# Mutations in an antibody Fv designed against a DUF86 domain-containing protein

The target was a DUF86 domain-containing protein from a Flavobacteriales bacterium.

Target sequence: MSEVRSDRVLIEHILEAIDQVLHYTKGMDLRAFLDNRLVQDGVIRNFMVMGEATKRISSEVRSAYPNVEWKKIAGMRDKLVHDYLGIDKHAVWLTVERVLPDARKRLEEIKDQLD

Starting Fv, numbered sequentially along each chain: VH: QVQLQQSDAELVKPGASVKISCKASGYTYKIDLTHWAKQKPEQGLEWIGYIIAHLGIIKYNEKFKGKATLTADKSSSTAYMQLNSLTSEDSAVYFCKRFGLPHWGQGTTLTVSS VL: DIQMTQSPASLSVSVGETVTITCRASENADYDLAWYQQKQGKSPQLLVYAASDLADGVPSRFSGSGSGTQYSLKINSLQSEDFGSYYCQHDDDGPLTFGGGTRLEIK

Predicted complex (target, then binder):
């Protein structure tokens, strides 16, 4: 029983959260996203899940995959929580569009290598 | 039981090069990250760099760029560090550490004497 | 760029006493801090990872604590086998930084 096994479970949770976001936004563009508060809320909730789980991943795994932007993923929750003037929905959408697909690919690779 | 086995102590002349090995017997992880560190007599540990063989990534402490070269051989589960242009300042014990193992290797003592 | 300042540099104590070693990071280390024990002539051995988690086989008289920029290793009821050197280490998602070390001597 090692930290590596716990890291695998955390990565699974992150991947599930990403998959939910990609499911919620399927077929959308930015304009559709900005007009859909239910989807916005679902995406933001999953960003918080991703951020929390990422902060718990061991430094050993994070060090072995420097091609993952760990601090950006971990910081998603903190940015959303600290922006009391409101959430920048354009920045949220850009993260869905530009960050999550690559992050998903990298995290799948890590999960497979932790088997 | 997985063990790190580093190559034997070296005694060399200034200006020479040496290549230190770090072999993991019984290592089963697909993840292959090796750190290297230097410890001069009665001094602390100093990070040299890492090699991530499964991704082909190498990163050096800036102080050791040009001094150290990190490589790995997947078929033998062995990581290597070459030290070039040796001076007395390079006399130290050198340690490796591999992903998933709680211990650094046993150390390789390098003595550079004139 | 994170620097680790470890104190004290050396300490002479008797068996049975409680020892605390501190490590200060120049920036938030975010719990990515490990403690190692090194006996003379031997390699560093992991004691604590993630600031407070004991490595397998480490006696419960060892404990780690701290957050942010301040971390401590505590040894309760010191045993004769506990003398040696102790190092903190920060892992900044790859690059490692070590504290300067603490030599623990039995008086």
């Amino acid at each position: 029983m090692s930290e590596v096994r716990s890291d695998r479970v955390l990565i699974e949770h992150i991947l599930e959260a990403i998959d939910q976001v990609l499911h919620y936004t399927k077929g959308m563009d930015l304009r559709a996203f900005l007009d859909n508060r239910l989807v916005q809320d679902g995406v933001i909730r999953n960003f918080m899940v991703m951020g929390e789980a990422t902060k718990r991943i061991s430094s050993e795994v994070r060090s072995a995959y420097p091609n993952v932007e760990w601090k950006k993923i971990a910081g998603m929750r903190d940015k959303l929580v600290h922006d009391y003037l409101g959430i920048d929905k354009h920045a949220v959408w850009l993260t869905v569009e530009r960050v999550l697909p690559d992050a998903r690919k990298r995290l799948e690779e890590i999960k497979d290598q932790l088997d | 039981q997985v063990q790190l086995q580093q190559s034997d102590a070296e005694l060399v002349k200034p200006g020479a090069s040496v290549k230190i090995s770090c072999k993991a017997s019984g290592y089963t992880y697909k993840i292959d990250l090796t750190h290297w560190a230097k410890q001069k007599p009665e001094q602390g540990l100093e990070w040299i760099g890492y090699i991530i063989a499964h991704l082909g990534i190498i990163k050096y402490n800036e102080k050791f760029k040009g001094k150290a070269t990190l490589t790995a051989d997947k078929s033998s589960s062995t990581a290597y560090m070459q030290l070039n242009s040796l001076t007395s300042e390079d006399s130290a014990v050198y340690f490796c550490k591999r992903f998933g193992l709680p211990h650094w290797g046993q150390g390789t003592t390098l003595t550079v004497s004139s | 760029d994170i620097q680790m300042t470890q104190s004290p540099a050396s300490l002479s104590v008797s068996v049975g006493e409680t020892v605390t070693i501190t490590c200060r990071a120049s920036e938030n280390a975010d719990y990515d801090l490990a403690w190692y024990q090194q006996k003379q002539g031997k390699s560093p051995q992991l004691l604590v990872y993630a600031a407070s988690d004991l490595a397998d086989g480490v006696p419960s008289r060892f404990s780690g604590s701290g957050s942010g920029t301040q971390y401590s290793l505590k040894i309760n009821s010191l045993q004769s086998e506990d003398f040696g050197s102790y190092y903190c280490q920060h892992d900044d998602d790859g690059p490692l930084t070590f504290g300067g070390g603490t030599r623990l001597e039995i008086k």

All structures and outcomes here were computed, so the verdicts reflect predicted interfaces and not measured affinities.

## Round 1: asparagine in place of VH Ile31

With asparagine in place of VH Ile31, in CDR-H1, predicted affinity fell sharply. The isoleucine had packed against target Tyr65, Gln113 and Leu114, whereas the mutant could not be placed reliably on the target. A polar amide was probably a poor match for this largely hydrophobic patch. The starting design remained the baseline.

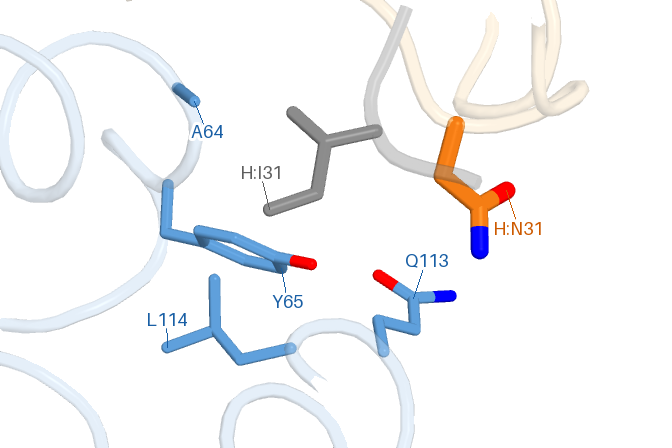
Asparagine (orange) in place of VH Ile31 (gray), overlaid on the baseline pose, with target Tyr65, Gln113 and Leu114 in blue. Dashes in these pictures mark polar contacts in a single prediction; some don't hold up in repeat predictions, and the text doesn't count them.

## Round 2: asparagine in place of VH Phe99

Asparagine in place of VH Phe99, in CDR-H3, was predicted to be severely damaging. The ring had rested on target Val4, Glu60, Val61 and Ala64, all in helices. No dependable complex emerged without it, plausibly because a small polar group could not cover these nonpolar surfaces.

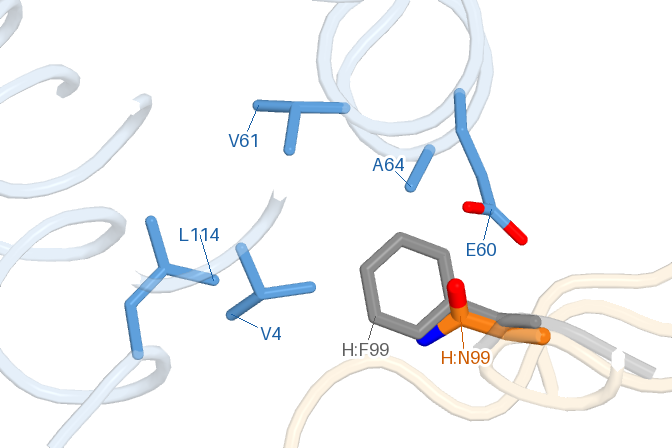
Asparagine in place of VH Phe99, overlaid on the baseline pose near target Val4, Glu60, Val61 and Ala64.

## Round 3: threonine in place of VH His54

Threonine in place of VH His54, in CDR-H2, came out far behind in the prediction. Histidine had hydrogen-bonded to the backbone of target Ala64 and leaned against target Tyr65. The mutant's binding mode was uncertain, but threonine may have been too short to reproduce either contact.

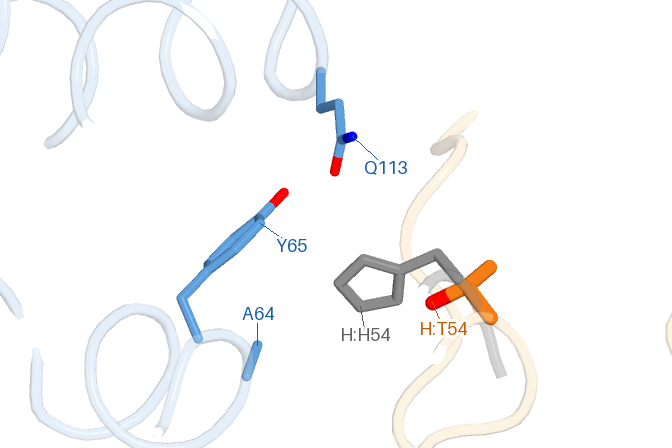
Threonine in place of VH His54, with target Ala64, Tyr65 and Gln113.

## Round 4: leucine in place of VH Phe99

The predicted effect of leucine in place of VH Phe99 was strongly negative. Although leucine preserved nonpolar character, the Fv had no well-defined position on the target. Hydrophobicity alone therefore seemed insufficient at the surface around target Val4 and Val61.

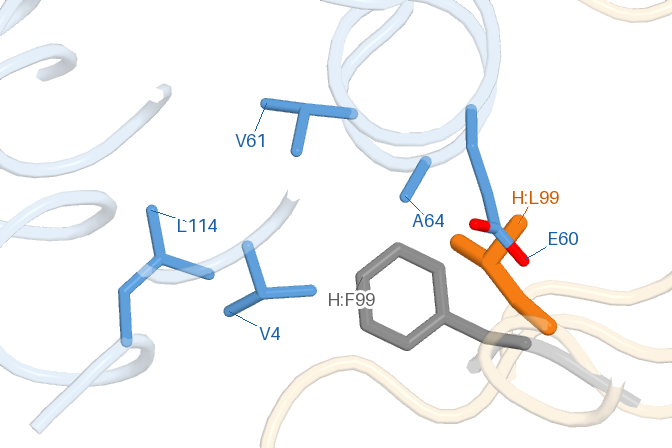
Leucine in place of VH Phe99, overlaid on the baseline pose near target Val4, Val61 and Leu114.

## Round 5: arginine in place of VL Tyr49

Arginine in place of VL Tyr49, a framework residue, was predicted to be tolerated, with essentially no change. Like tyrosine, it packed against target Glu3, and it added a salt bridge to that residue. Elsewhere, VH Phe99 lost contact with target Ala64. This loss, or the cost of desolvating the charges, may have offset the new bridge. The mutation was not retained.

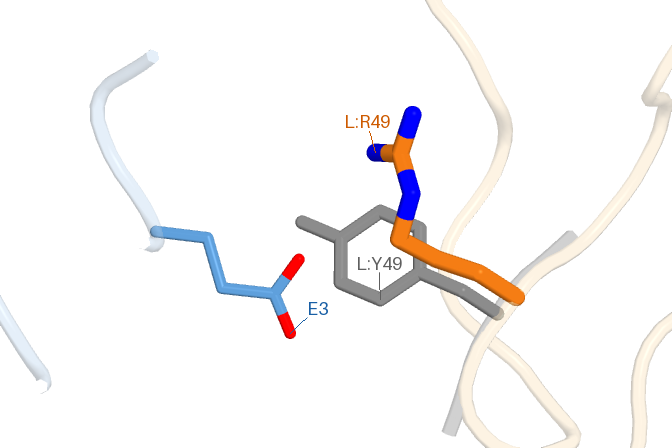
Arginine in place of VL Tyr49, beside target Glu3.

## Round 6: tryptophan in place of VH Phe99

Tryptophan in place of VH Phe99 was far inferior by the score. No reliable interface replaced the one in which phenylalanine had met target Glu60 and Val61. Tryptophan is also aromatic, but its fused rings were perhaps too broad for the site.

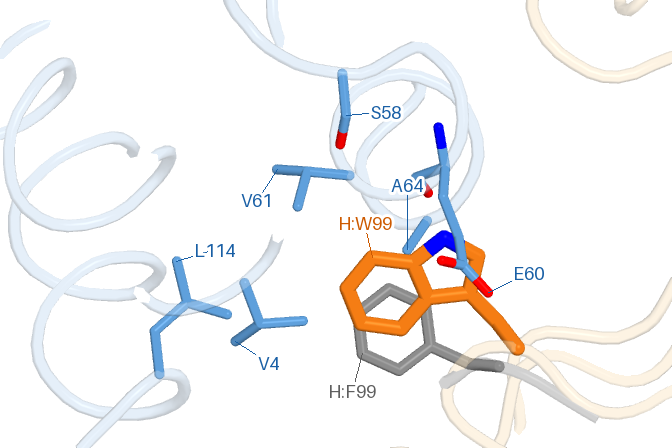
Tryptophan in place of VH Phe99, overlaid on the baseline pose near target Val4, Ser58, Glu60 and Val61.

## Round 7: isoleucine in place of VH Phe99

Isoleucine in place of VH Phe99 made predicted affinity fall steeply. Its contacts could not be assigned with confidence. As with leucine, a branched aliphatic group apparently could not match the reach and flat face of the phenyl ring.

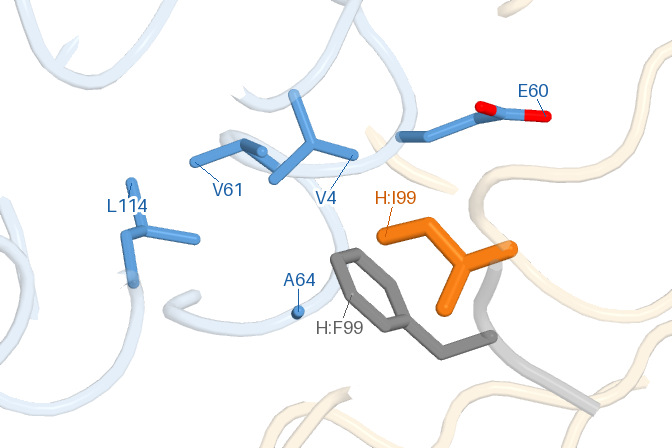
Isoleucine in place of VH Phe99, with target Val4, Glu60, Val61 and Ala64.

## Round 8: aspartate in place of VH His54

Aspartate in place of VH His54 had a large negative predicted effect. The modelled complex was unreliable. Aspartate, like threonine, lacks a ring to set against target Tyr65, and its carboxylate presumably could not donate a hydrogen bond to the backbone of target Ala64. The baseline was still the starting design.

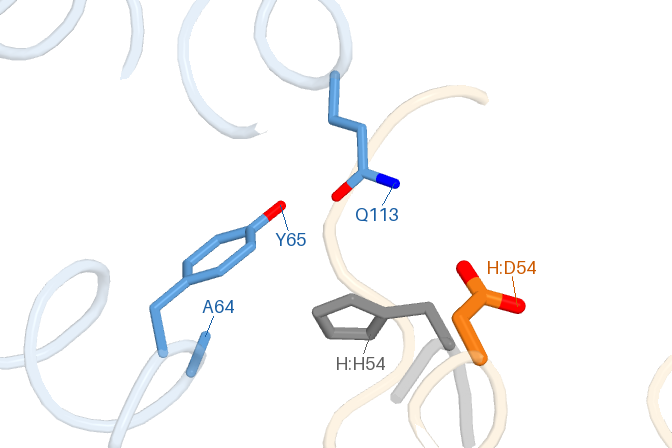
Aspartate in place of VH His54, overlaid on the baseline pose near target Ala64 and Tyr65.

## Round 9: glutamine in place of VH Tyr29, arginine in place of VH His35, asparagine in place of VL Asp91

With the combination of VH Gln29, VH Arg35 and VL Asn91, predicted affinity rose. In CDR-H1, Gln29 gave up the tyrosine's packing against target Val4, while Arg35 hydrogen-bonded to target Ser63 from a position where histidine had made no persistent contact. In CDR-L3, Asn91 kept the aspartate's contacts with target Ser59 and Ser63 and added a hydrogen bond to Ser59.

Fuller hydrogen bonding to these serines may have outweighed the lost packing, although no mutation could be credited individually. All three entered the baseline.

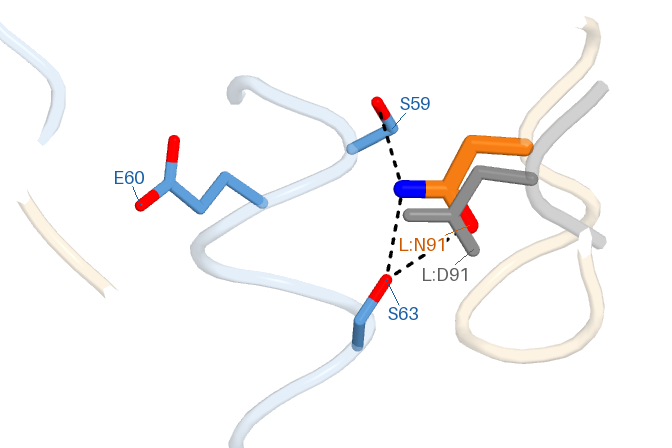
Asparagine in place of VL Asp91, with target Ser59, Glu60 and Ser63.

## Round 10: glutamate in place of VL Gly94

Glutamate in place of VL Gly94, in CDR-L3, came out far behind the new baseline in the prediction. The glycine backbone had hydrogen-bonded to target Ser63, and the mutant had no trustworthy placement. A side chain may have crowded this close approach or altered the loop's conformation.

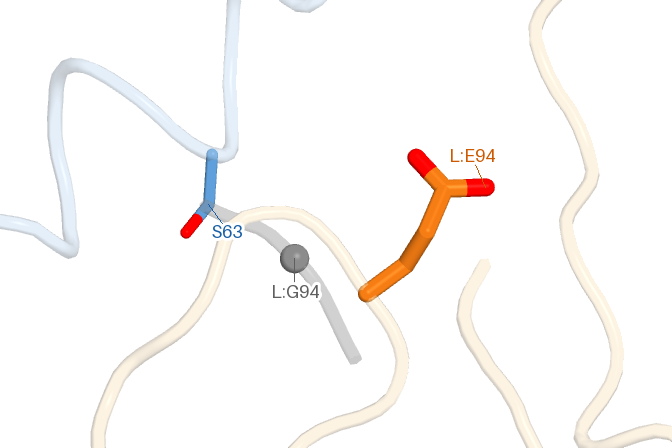
Glutamate in place of VL Gly94, overlaid on the baseline pose beside target Ser63.

## Round 11: glutamate in place of VH Arg98, tyrosine in place of VH Phe99, alanine in place of VL Gly94

Together, VH Glu98, VH Tyr99 and VL Ala94 were predicted to be highly damaging. In CDR-H3, Arg98 had only grazed target Glu60, while Phe99 had packed against target Glu60, Val61 and Ala64. The mutant's interface was unresolved. Charge repulsion near target Glu60 or disturbance of the VL backbone bond to target Ser63 was conceivable, but this round could not separate the mutations. The set was not retained.

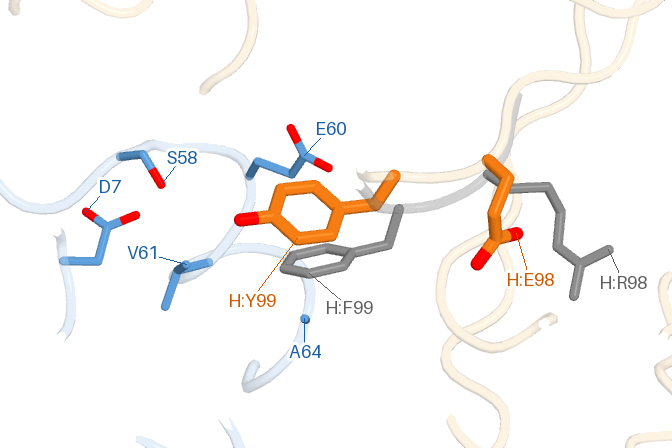
Tyrosine in place of VH Phe99 and glutamate in place of VH Arg98, overlaid on the baseline pose near target Asp7, Glu60 and Val61.

## Round 12: leucine in place of VH Ile52, glutamine in place of VL Asp92, histidine in place of VL Gly94

The design carrying VH Leu52, VL Gln92 and VL His94 was greatly inferior by the score. Ile52, in CDR-H2, had touched target Ala64 and Pro66, and Asp92, in CDR-L3, had formed a salt bridge with target Lys71. No clear binding mode remained. Removing that charge or replacing the glycine could have contributed, as could the leucine's different shape. The baseline was unchanged.

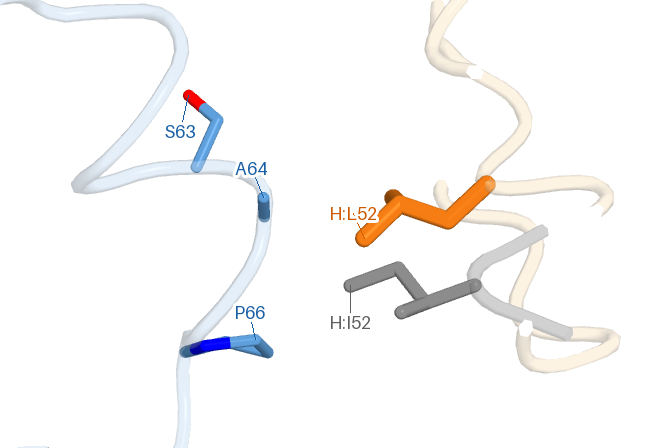
Leucine in place of VH Ile52, with target Ser63, Ala64 and Pro66.

## Round 13: tyrosine in place of VH Phe99

Tyrosine in place of VH Phe99 was predicted to be advantageous. The Fv shifted on the target. The ring left target Ala64, stayed against Glu60 and Val61, and reached Glu3, Val4, Asp7 and Leu114, with a hydrogen bond to Asp7. Tyrosine probably suited the site by preserving the ring's shape while offering a hydroxyl to the carboxylate.

Elsewhere, VH Gln29 gained contact with target Val4 and VH Ile31 with target Gln113. VH Leu33 moved from target Ser63 and Ala64 to Glu60, and VH Ile52 lost target Pro66. VH Tyr99 joined the baseline, and its result suggested that the loss in round 11 had depended on the accompanying mutations.

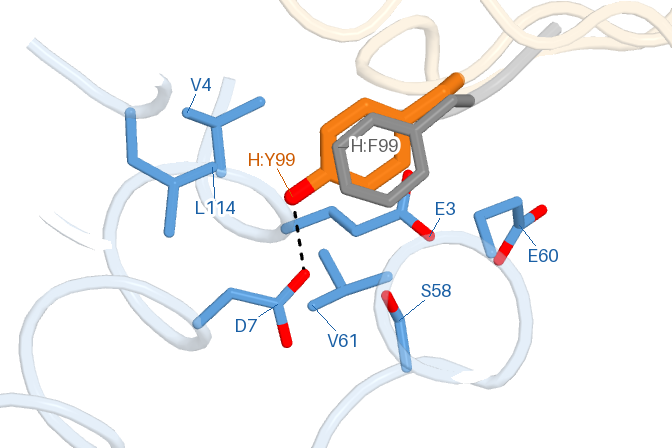
Tyrosine in place of VH Phe99, with the previous Fv overlaid on the new pose near target Val4, Asp7, Glu60 and Leu114.

## Round 14: threonine in place of VH Tyr99

With threonine in place of VH Tyr99, predicted affinity fell by a wide margin. The mutant could not be positioned with confidence. Despite its hydroxyl, threonine was probably too short to reach target Asp7 or to replace the ring's packing.

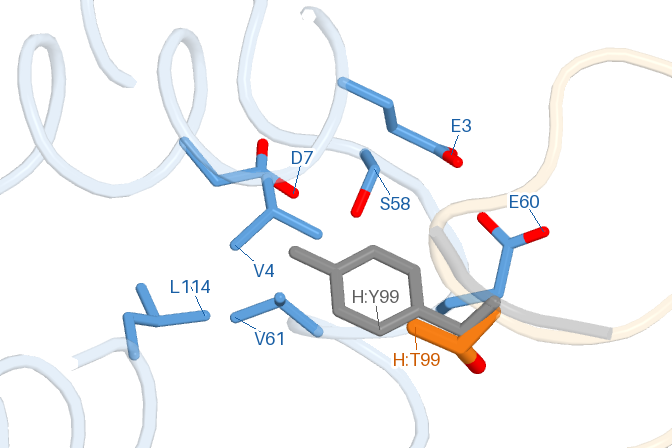
Threonine in place of VH Tyr99, overlaid on the baseline pose near target Asp7, Val61 and Leu114.

## Round 15: glycine in place of VH Arg35

For glycine in place of VH Arg35, the predicted effect was strongly negative. In the shifted baseline, arginine had hydrogen-bonded to target Ser59 and formed a salt bridge with target Glu60. Removing the side chain left no convincing complex, consistent with a role as a polar anchor, although glycine might also have loosened the VH structure.

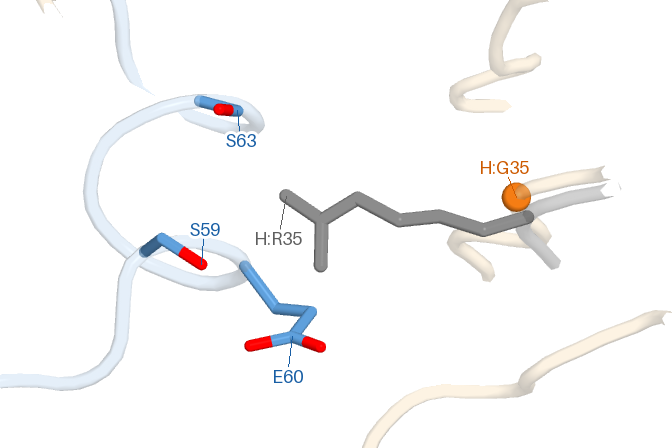
Glycine in place of VH Arg35, with target Ser59, Glu60 and Ser63.

## Round 16: valine in place of VH Ile52

Valine in place of VH Ile52 came out ahead in the prediction. Both residues packed against target Ala64, so the direct contact did not explain the gain. VH Leu33 regained target Ser63 and Ala64, and VH Arg35 added packing against target Ser59, while VH Leu55 lost target Ala64 and VL Asp93 lost a salt bridge to target Lys71. The smaller side chain may have let neighbouring residues settle closer. The mutation was retained.

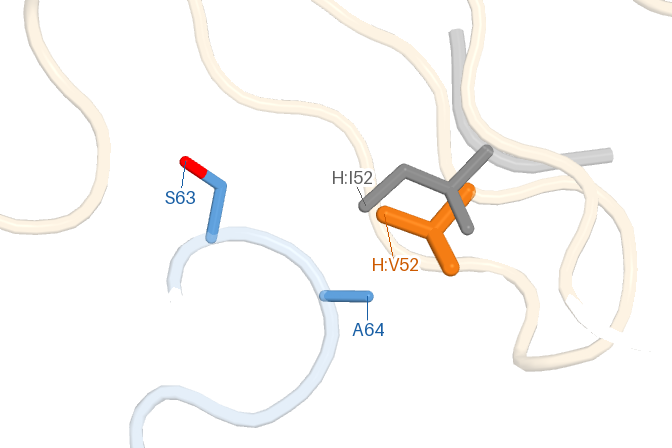
Valine in place of VH Ile52, with target Ser63 and Ala64.

## Final design

The best design came from round 16 and was far superior to the start by the score. It carried VH Gln29, Arg35, Val52 and Tyr99, together with VL Asn91.

Final Fv: VH: QVQLQQSDAELVKPGASVKISCKASGYTQKIDLTRWAKQKPEQGLEWIGYIVAHLGIIKYNEKFKGKATLTADKSSSTAYMQLNSLTSEDSAVYFCKRYGLPHWGQGTTLTVSS VL: DIQMTQSPASLSVSVGETVTITCRASENADYDLAWYQQKQGKSPQLLVYAASDLADGVPSRFSGSGSGTQYSLKINSLQSEDFGSYYCQHNDDGPLTFGGGTRLEIK

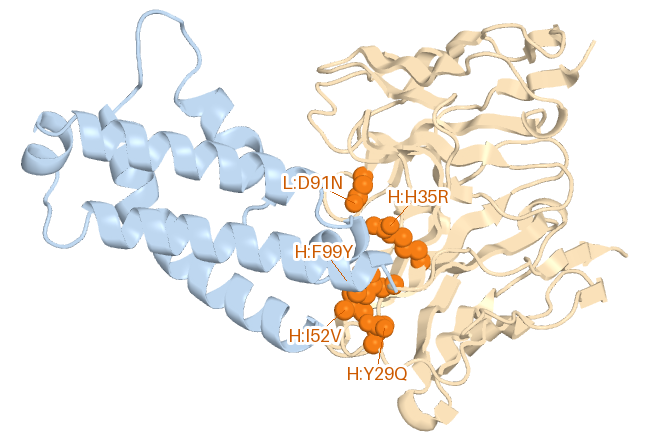
The final complex, with the target in pale blue, the Fv in pale orange and the side chains differing from the start as orange spheres.

The predictions favored a single six-membered aromatic ring at VH 99, preferably tyrosine, which packed against target Val4, Val61 and Leu114 and bonded to Asp7. They also favored hydrophobic isoleucine at VH 31 and histidine at VH 54 beside target Tyr65, and compact valine at VH 52 against target Ala64. Target Ser59, Glu60 and Ser63 were best served by a long, positive arginine at VH 35, with glycine at VL 94 supplying a backbone bond. Acidic VL residues paired with target Arg56, Arg62 and Lys71, although none was tested alone.

The predictions argued against aliphatic, small polar or oversized residues at VH 99, short polar replacements at VH 31 and 54, and loss of the VH 35 side chain. Every design with a side chain at VL 94 also fell far behind, though only glutamate was examined in isolation.